Scientist: The target is a tetratrico peptide repeat group 5 domain-containing protein from Mammaliicoccus: MMTNTIDEVIELRSKKEYIKAKEKMEDILTEDPNNAYYNYQMAWCLDNLGLEHEAINYYHKAINNNLDLIYLKDAYIGLGSTYRSIGKYKEAEHILNEGLTKFDDSPVLKIFLAITHYNMNNNQKSVSLLIDTLLTNVENTEIHEYKTALKFYNENLDKIFN

The starting design is a 64-residue minibinder: PPPRRDDDDDDDDDRRDEEIRQARERFLEKLQRDKQRIAEDDGPDGPFSRIVIALLELLIAALA

A model of the two together, with the target as the first chain:
């Protein structure tokens, strides 16, 4: 009987009681250790605690056990950003690109991929992806007035910084 | 113990809404931390760091 439900974990997370949330997830996982949704929730708790190396295995288990599509995008974002946080940039790039094959319009996946490119010293790719994400996902009329200028800078980044 | 509403997905919708809110907050916090780390990054890529930070600030504001 799971008396420590996911509702309790969500409430503990809203109060930033991350250690208690992790402990509740340990109890839940004891009863159903291969559950994709529970592994995703555990990975999230570990991320909140700064236990990124531990979180990675739970993210992979969630994705590999057919995590529901409504959570799957967030799992890719979480795993990619977690890999990036511990300096595993090639792994982050791979996972974020894999996420983008399924969620090709996600601005958050693109943003974390751009930060990963920055970490890998792929500065033009980083800035280009951020500009593209801004122009395609922000409907602010004022930003769109600068669209031509932003595209020009994006195409001429090397010339400006030589 | 009192029965929950049988097979009603209203509780699932409320849970999903709260999870979406928490996930958004989580990723915005990660982006703010990444921006701070980039701001502390000292090296020959200074002009790129400033551009990346400026773009992140705009995107964070748009996502908030």
């Amino acid at each position: 009987m799971m008396t420590n439900t996911i509702d309790e974990v969500i409430e503990l997370r809203s109060k930033k009681e991350y250690i208690k949330a992790k402990e509740k997830m340990e109890d839940i996982l004891t009863e159903d250790p291969n559950n994709a949704y529970y592994n995703y929730q555990m990975a999230w708790c570990l991320d909140n605690l700064g236990l990124e190396h531990e979180a990675i295995n739970y993210y992979h288990k969630a994705i590999n056990n057919n995590l529901d599509l409504i959570y799957l995008k967030d799992a890719y974002i979480g795993l990619g950003s977690t890999y990036r946080s511990i300096g595993k940039y090639k792994e982050a790039e791979h996972i974020l690109n894999e996420g983008l094959t399924k969620f090709d319009d996600s601005p958050v996946l693109k943003i974390f991929l751009a930060i990963t490119h920055y970490n890998m010293n792929n500065n033009q790719k980083s800035v280009s992806l951020l500009i593209d994400t801004l122009l395609t996902n922000v409907e602010n009329t004022e930003i769109h007035e600068y669209k031509t200028a932003l595209k020009f800078y994006n195409e001429n980044l090397d010339k400006i910084f030589n | 113990p009192p029965p929950r509403r049988d097979d009603d997905d209203d509780d699932d919708d409320d849970r999903r809404d709260e999870e979406i809110r928490q996930a958004r907050e989580r990723f915005l916090e990660k982006l703010q931390r990444d921006k701070q780390r980039i701001a502390e990054d000292d090296g020959p890529d200074g002009p790129f760091s400033r551009i990346v930070i400026a773009l992140l600030e705009l995107l964070i504001a748009a996502l908030a």

How does it sit?

Colleague: It lays two helices against the target. The first mixes polar and hydrophobic contacts, running from target D7 and I10 past W44 to R84 and Y118. The second covers a largely hydrophobic surface that includes target I115, L130 and L134. All structures and outcomes here are computed estimates, and none has been measured.

Scientist: Give me a call on R to A at position 15 with L to N at position 56: keep, cut, or indifferent?

Colleague: Cut; predicted binding worsens greatly. Binder R15 originally forms a salt bridge with target D7 and touches I10, while binder L56 rests against target I115. The mutant cannot be placed reliably, and either replacement could be responsible. The starting design remains the reference, meaning the best so far.

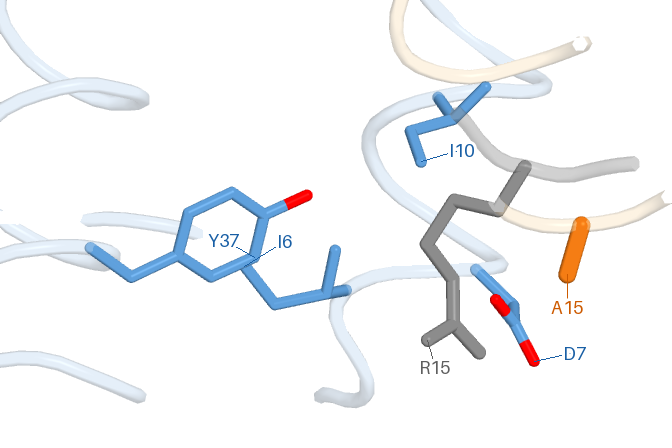
R to A at position 15 near target D7 and I10, with the old side chain gray, the new one orange and target residues blue. In every panel, a dashed line is a polar contact in that particular model; the text goes by what most predictions agree on, which may be fewer bonds.

Scientist: Does L to Y at position 31 reduce binding?

Colleague: Yes, predicted binding falls sharply. Binder L31 lies against target I111 and F112, and with tyrosine no dependable arrangement emerges. A rigid ring with a polar tip may fit this hydrophobic spot poorly.

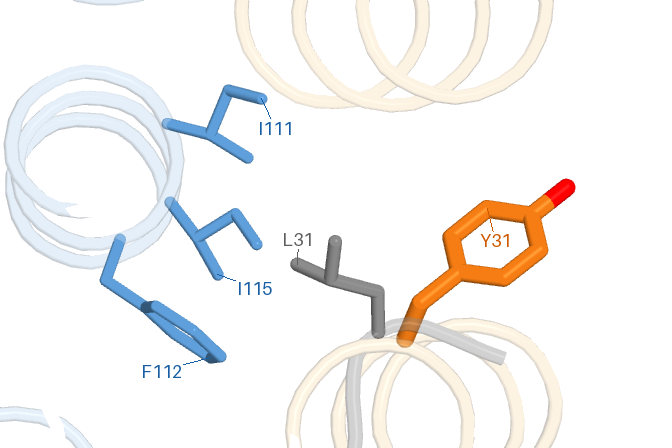
L to Y at position 31, overlaid on the reference pose beside target I111, F112 and I115.

Scientist: What's P to K at position 3 likely to do to binding?

Colleague: Likely nothing, so the reference stands. Neither side chain makes lasting contact from this loop. Binder A62 loses its contact with target V138, at no evident cost.

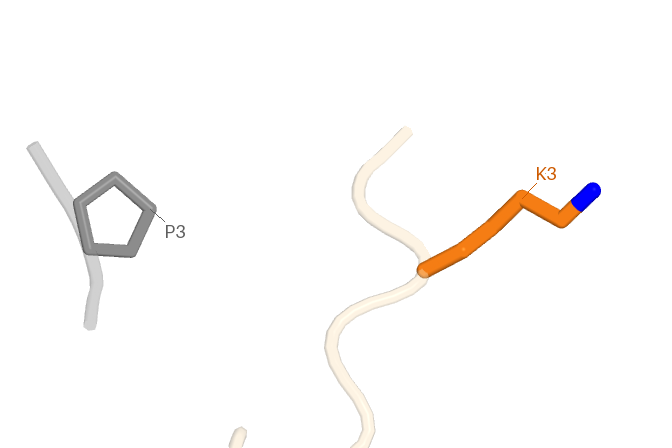
P to K at position 3, with the old binder overlaid on the new pose and no target residue nearby.

Scientist: How does L to F at position 56 compare with the reference?

Colleague: It is predicted to underperform badly. Leucine meets target I115, whereas the mutant has no trustworthy placement. Phenylalanine is hydrophobic too, so size or shape probably matters here.

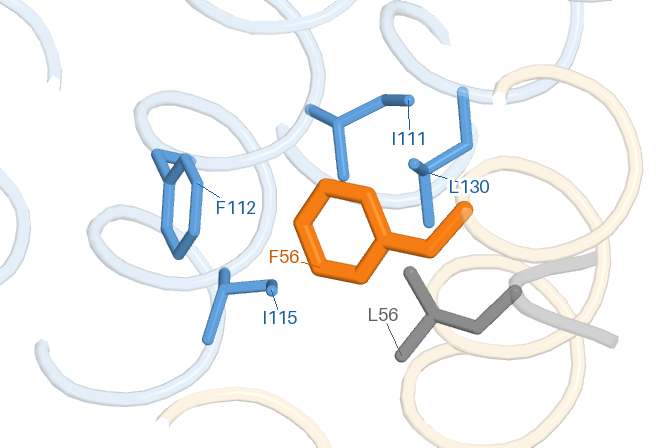
L to F at position 56, overlaid on the reference pose near target I115 and L130.

Scientist: Does Q to N at position 22 give better affinity?

Colleague: No, poorer predicted affinity. Binder Q22 hydrogen-bonds to target R13 and the backbone of I10, and leans on R13 and W44. Asparagine keeps only the W44 contact. Being one carbon shorter, it probably cannot bring its amide within reach of those partners.

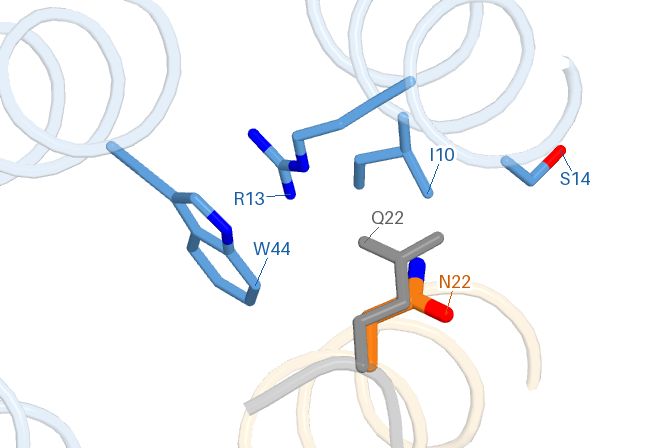
Q to N at position 22, with target I10, R13 and W44.

Scientist: Predict the effect of P to F at position 47 on complex formation.

Colleague: It is predicted to be essentially unaffected, so proline stays. Both residues merely graze target F161, and the added ring finds little to hold.

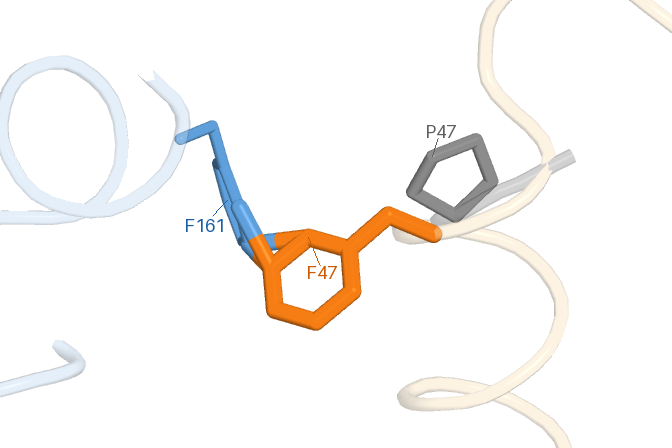
P to F at position 47, beside target F161.

Scientist: Keep, cut, or indifferent on A to W at position 23?

Colleague: Cut; modelled binding worsens. Alanine touches only target W44, while tryptophan adds Y40, Y71 and D74, with a hydrogen bond to Y40. However, binder F27 loses target G78. The bulk may disturb the neighbouring fit by more than the new contacts repay.

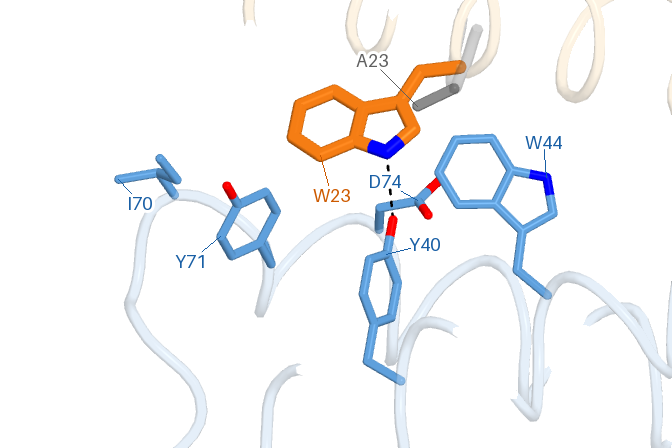
A to W at position 23, among target Y40, W44, Y71 and D74.

Scientist: Does L to W at position 56 reduce binding?

Colleague: Yes, the predicted loss is large, and no credible complex forms in the model. As with phenylalanine, the space that leucine fills beside target I115 seems unsuited to an aromatic ring.

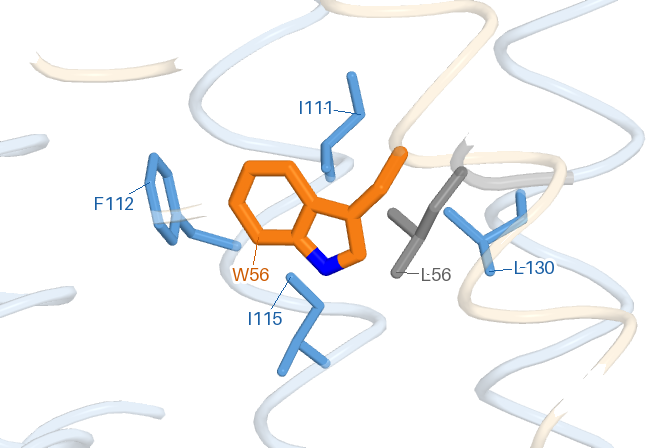
L to W at position 56, overlaid on the reference pose near target I115 and L130.

Scientist: What's L to A at position 55 likely to do?

Colleague: It is expected to diminish binding. Leucine spans target L130 and I131, but alanine reaches only L130, probably leaving that hydrophobic surface less well covered.

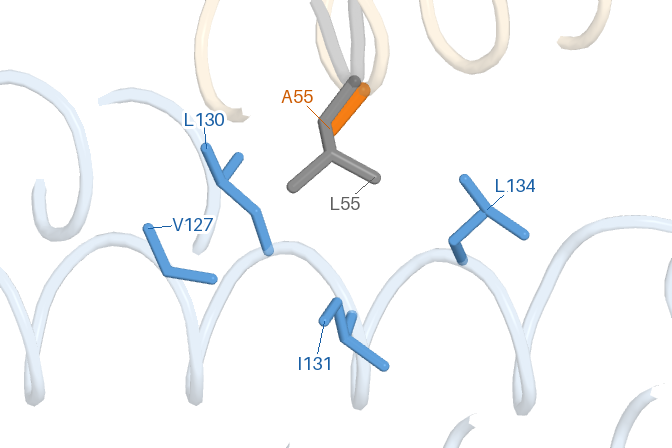
L to A at position 55, facing target L130 and I131.

Scientist: Evaluate S to R at position 49 against the reference.

Colleague: It is predicted to outperform it, and becomes the new reference. Serine sits against target Y118; arginine only brushes that ring, while binder V52 gains contact with it. A small resettling of the helix may help, but the contacts don't clearly explain the gain.

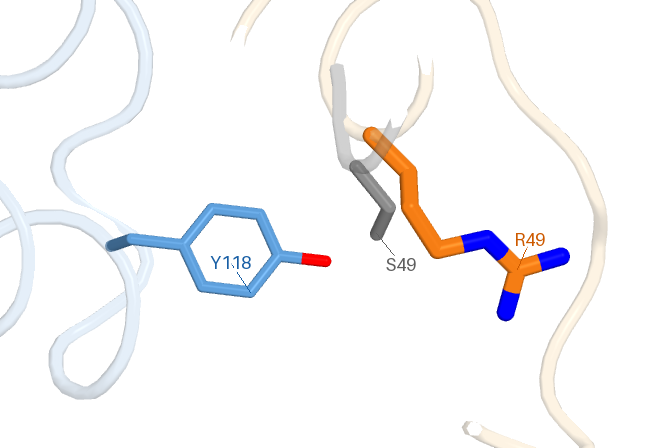
S to R at position 49, beside target Y118.

Scientist: Does L to M at position 31 give better affinity than this new reference has?

Colleague: Yes, better predicted affinity, so it is carried forward with R49. Methionine keeps target I111 and F112 and adds V108, while binder L56 picks up target L130. A flexible nonpolar chain may settle into this patch in a way tyrosine cannot.

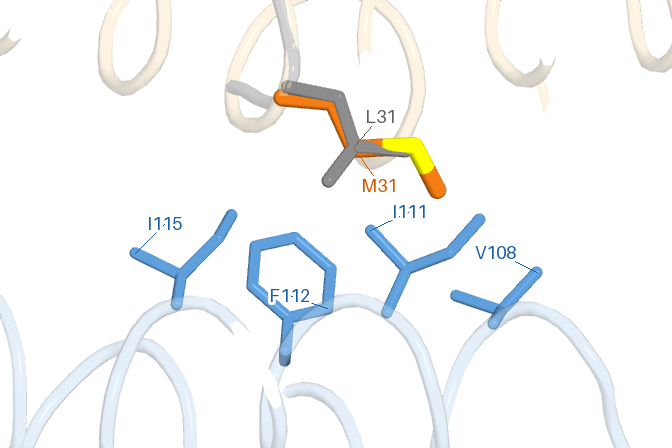
L to M at position 31, with target V108, I111 and F112.

Scientist: Predict what D to W at position 34 does to complex formation.

Colleague: It is predicted to be strongly disfavoured. Tryptophan still touches target R84 and I115 and adds S85, but gives up aspartate's salt bridge to R84. Binder K30 also loses a hydrogen bond to target T82. Both lost charge and added bulk may contribute.

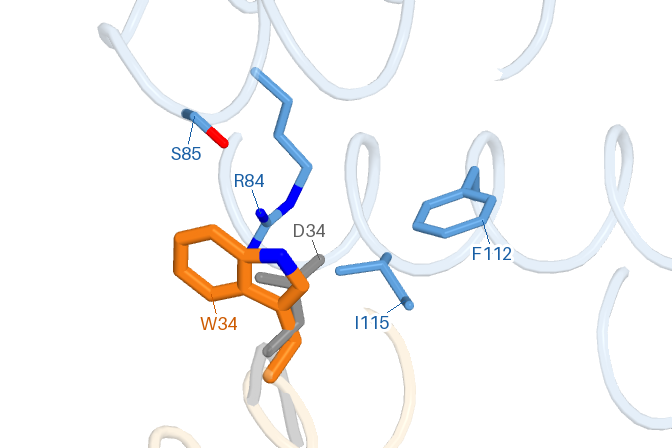
D to W at position 34, near target R84, S85 and I115.

Scientist: Give me a call on R to A at position 15 by itself.

Colleague: Indifferent; predicted binding is flat, and arginine stays. In this reference it rests on target I10, while alanine scarcely reaches D7 or I10. That points to binder N56 as the likely trouble in the earlier pair, although the background has since changed.

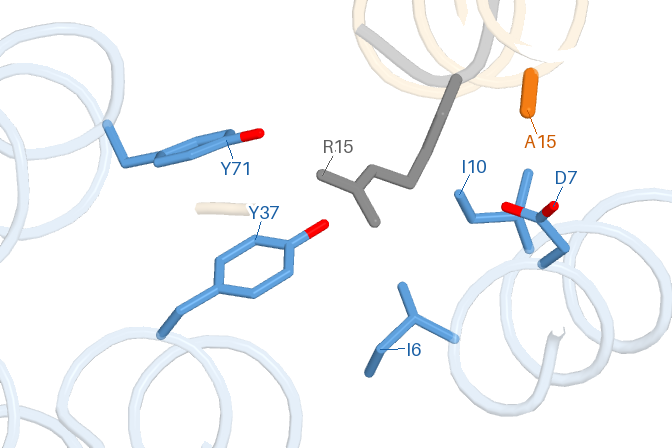
R to A at position 15, near target D7, I10 and Y37.

Scientist: Does R to L at position 15, together with M to I at position 31, reduce binding?

Colleague: No, predicted binding holds, though neither is adopted. Binder L15 touches target D7 instead of I10. Binder I31 keeps target I111 and F112 but not V108, and binder F27 loses target F112. So the V108 contact may be dispensable, unless the two replacements offset each other.

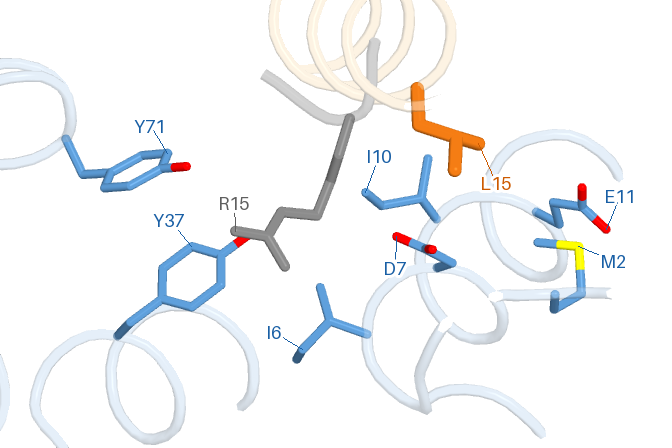
R to L at position 15, near target D7, I10 and E11.

Scientist: What's D to N at position 34 likely to do?

Colleague: Diminish binding, by the prediction. Asparagine keeps target I115, but the salt bridge to R84 becomes a hydrogen bond, and binder K30 again loses target T82. Since the size hardly changes, the negative charge appears to matter.

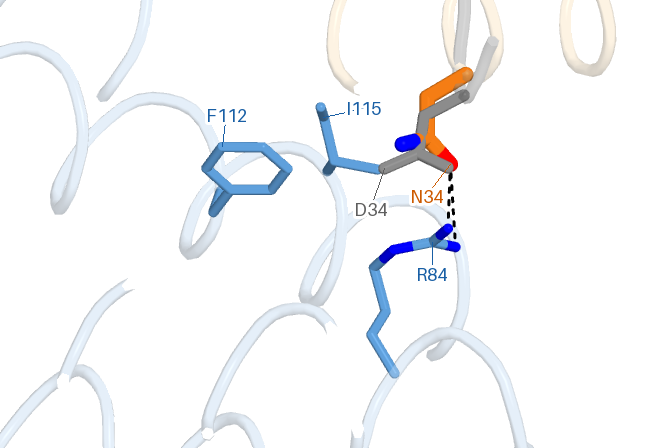
D to N at position 34, with target R84, F112 and I115.

Scientist: Evaluate A to S at position 23 combined with R to Q at position 37.

Colleague: The mutant is predicted to outperform the reference, and takes its place. Serine keeps target W44 and adds a hydrogen bond to D74 with little extra bulk. Glutamine swaps a positive charge beside target R84 for a hydrogen bond to it. Binder R26 trades its salt bridge with target D47 for a hydrogen bond to Y40. Both replacements make chemical sense, but neither can be credited alone.

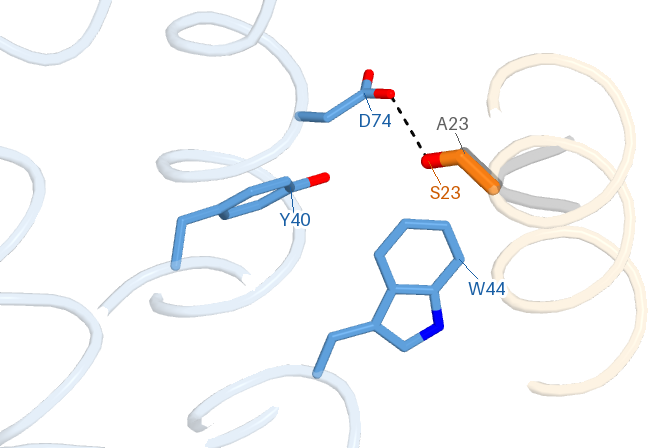
A to S at position 23, with target Y40, W44 and D74.

Scientist: Do E to L at position 19 and F to L at position 27 together give better affinity?

Colleague: No, poorer computed affinity. Binder L19 preserves glutamate's packing but loses its hydrogen bonds to target Y37, Q41 and Y71. Binder L27 keeps target D74 and I77 but no longer reaches G78 or F112. Either loss could explain the decline.

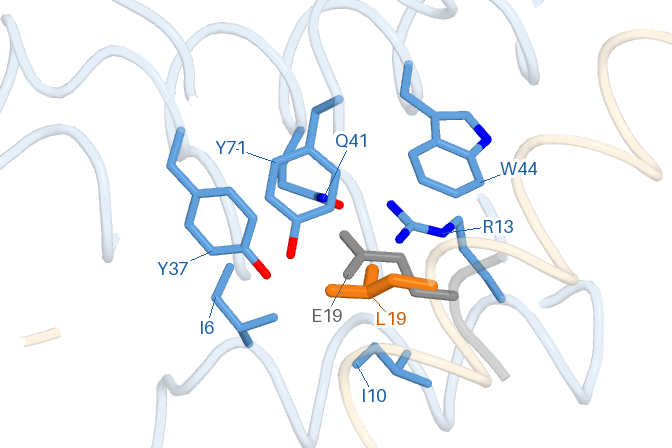
E to L at position 19, among target Y37, Q41, W44 and Y71.

Scientist: Predict the outcome of R to F at position 16.

Colleague: Complex formation is predicted to be about unchanged, so arginine stays. A hydrogen bond to target Y71 gives way to nonpolar contact with I70 and Y71, apparently an even exchange.

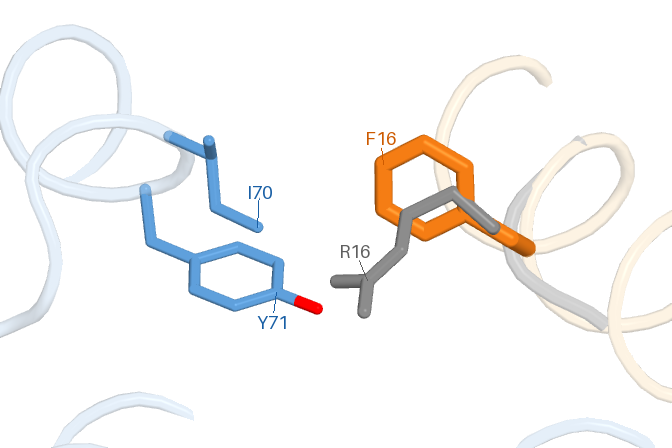
R to F at position 16, beside target I70 and Y71.

Scientist: Which design comes out best overall?

Colleague: The one carrying S23, M31, Q37 and R49, which has a confidently modelled interface and is predicted to bind far better than the start: PPPRRDDDDDDDDDRRDEEIRQSRERFLEKMQRDKQQIAEDDGPDGPFRRIVIALLELLIAALA

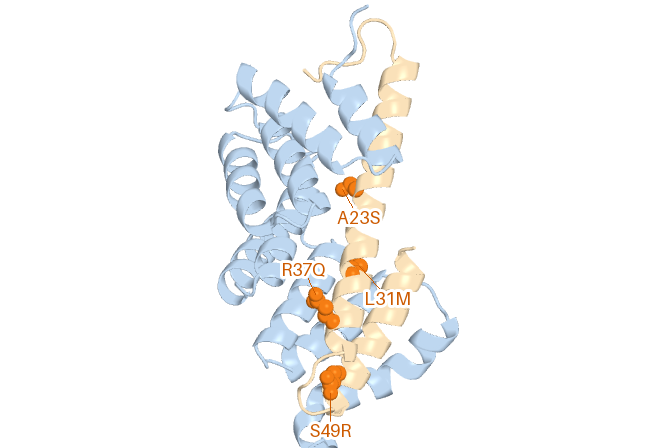
The whole final complex, with the target pale blue, the binder pale orange and side chains that differ from the start as orange spheres.

Scientist: So what does this target want from a binder?

Colleague: Along the first helix, the predictions favor polar groups with suitable reach and charge: binder Q22 for target I10 and R13, binder D34 for target R84, and probably binder E19 for target Y37, Q41 and Y71. A small serine at 23 and a neutral glutamine at 37 are favored as a pair. Binder F27, like E19, looks worth keeping, though the two are only changed together.

On the hydrophobic surface, they favor nonpolar side chains without rings: methionine at 31 against target I111 and F112, and leucines at 55 and 56 against target I115, L130 and I131. Arginine at 49 helps for unclear reasons, while binder positions 3, 15, 16 and 47 appear tolerant.

The predictions argue against aromatic bulk at 23, 31, 34 and 56, shorter side chains at 22 and 55, loss of the charge at 34, and probably a polar residue at 56.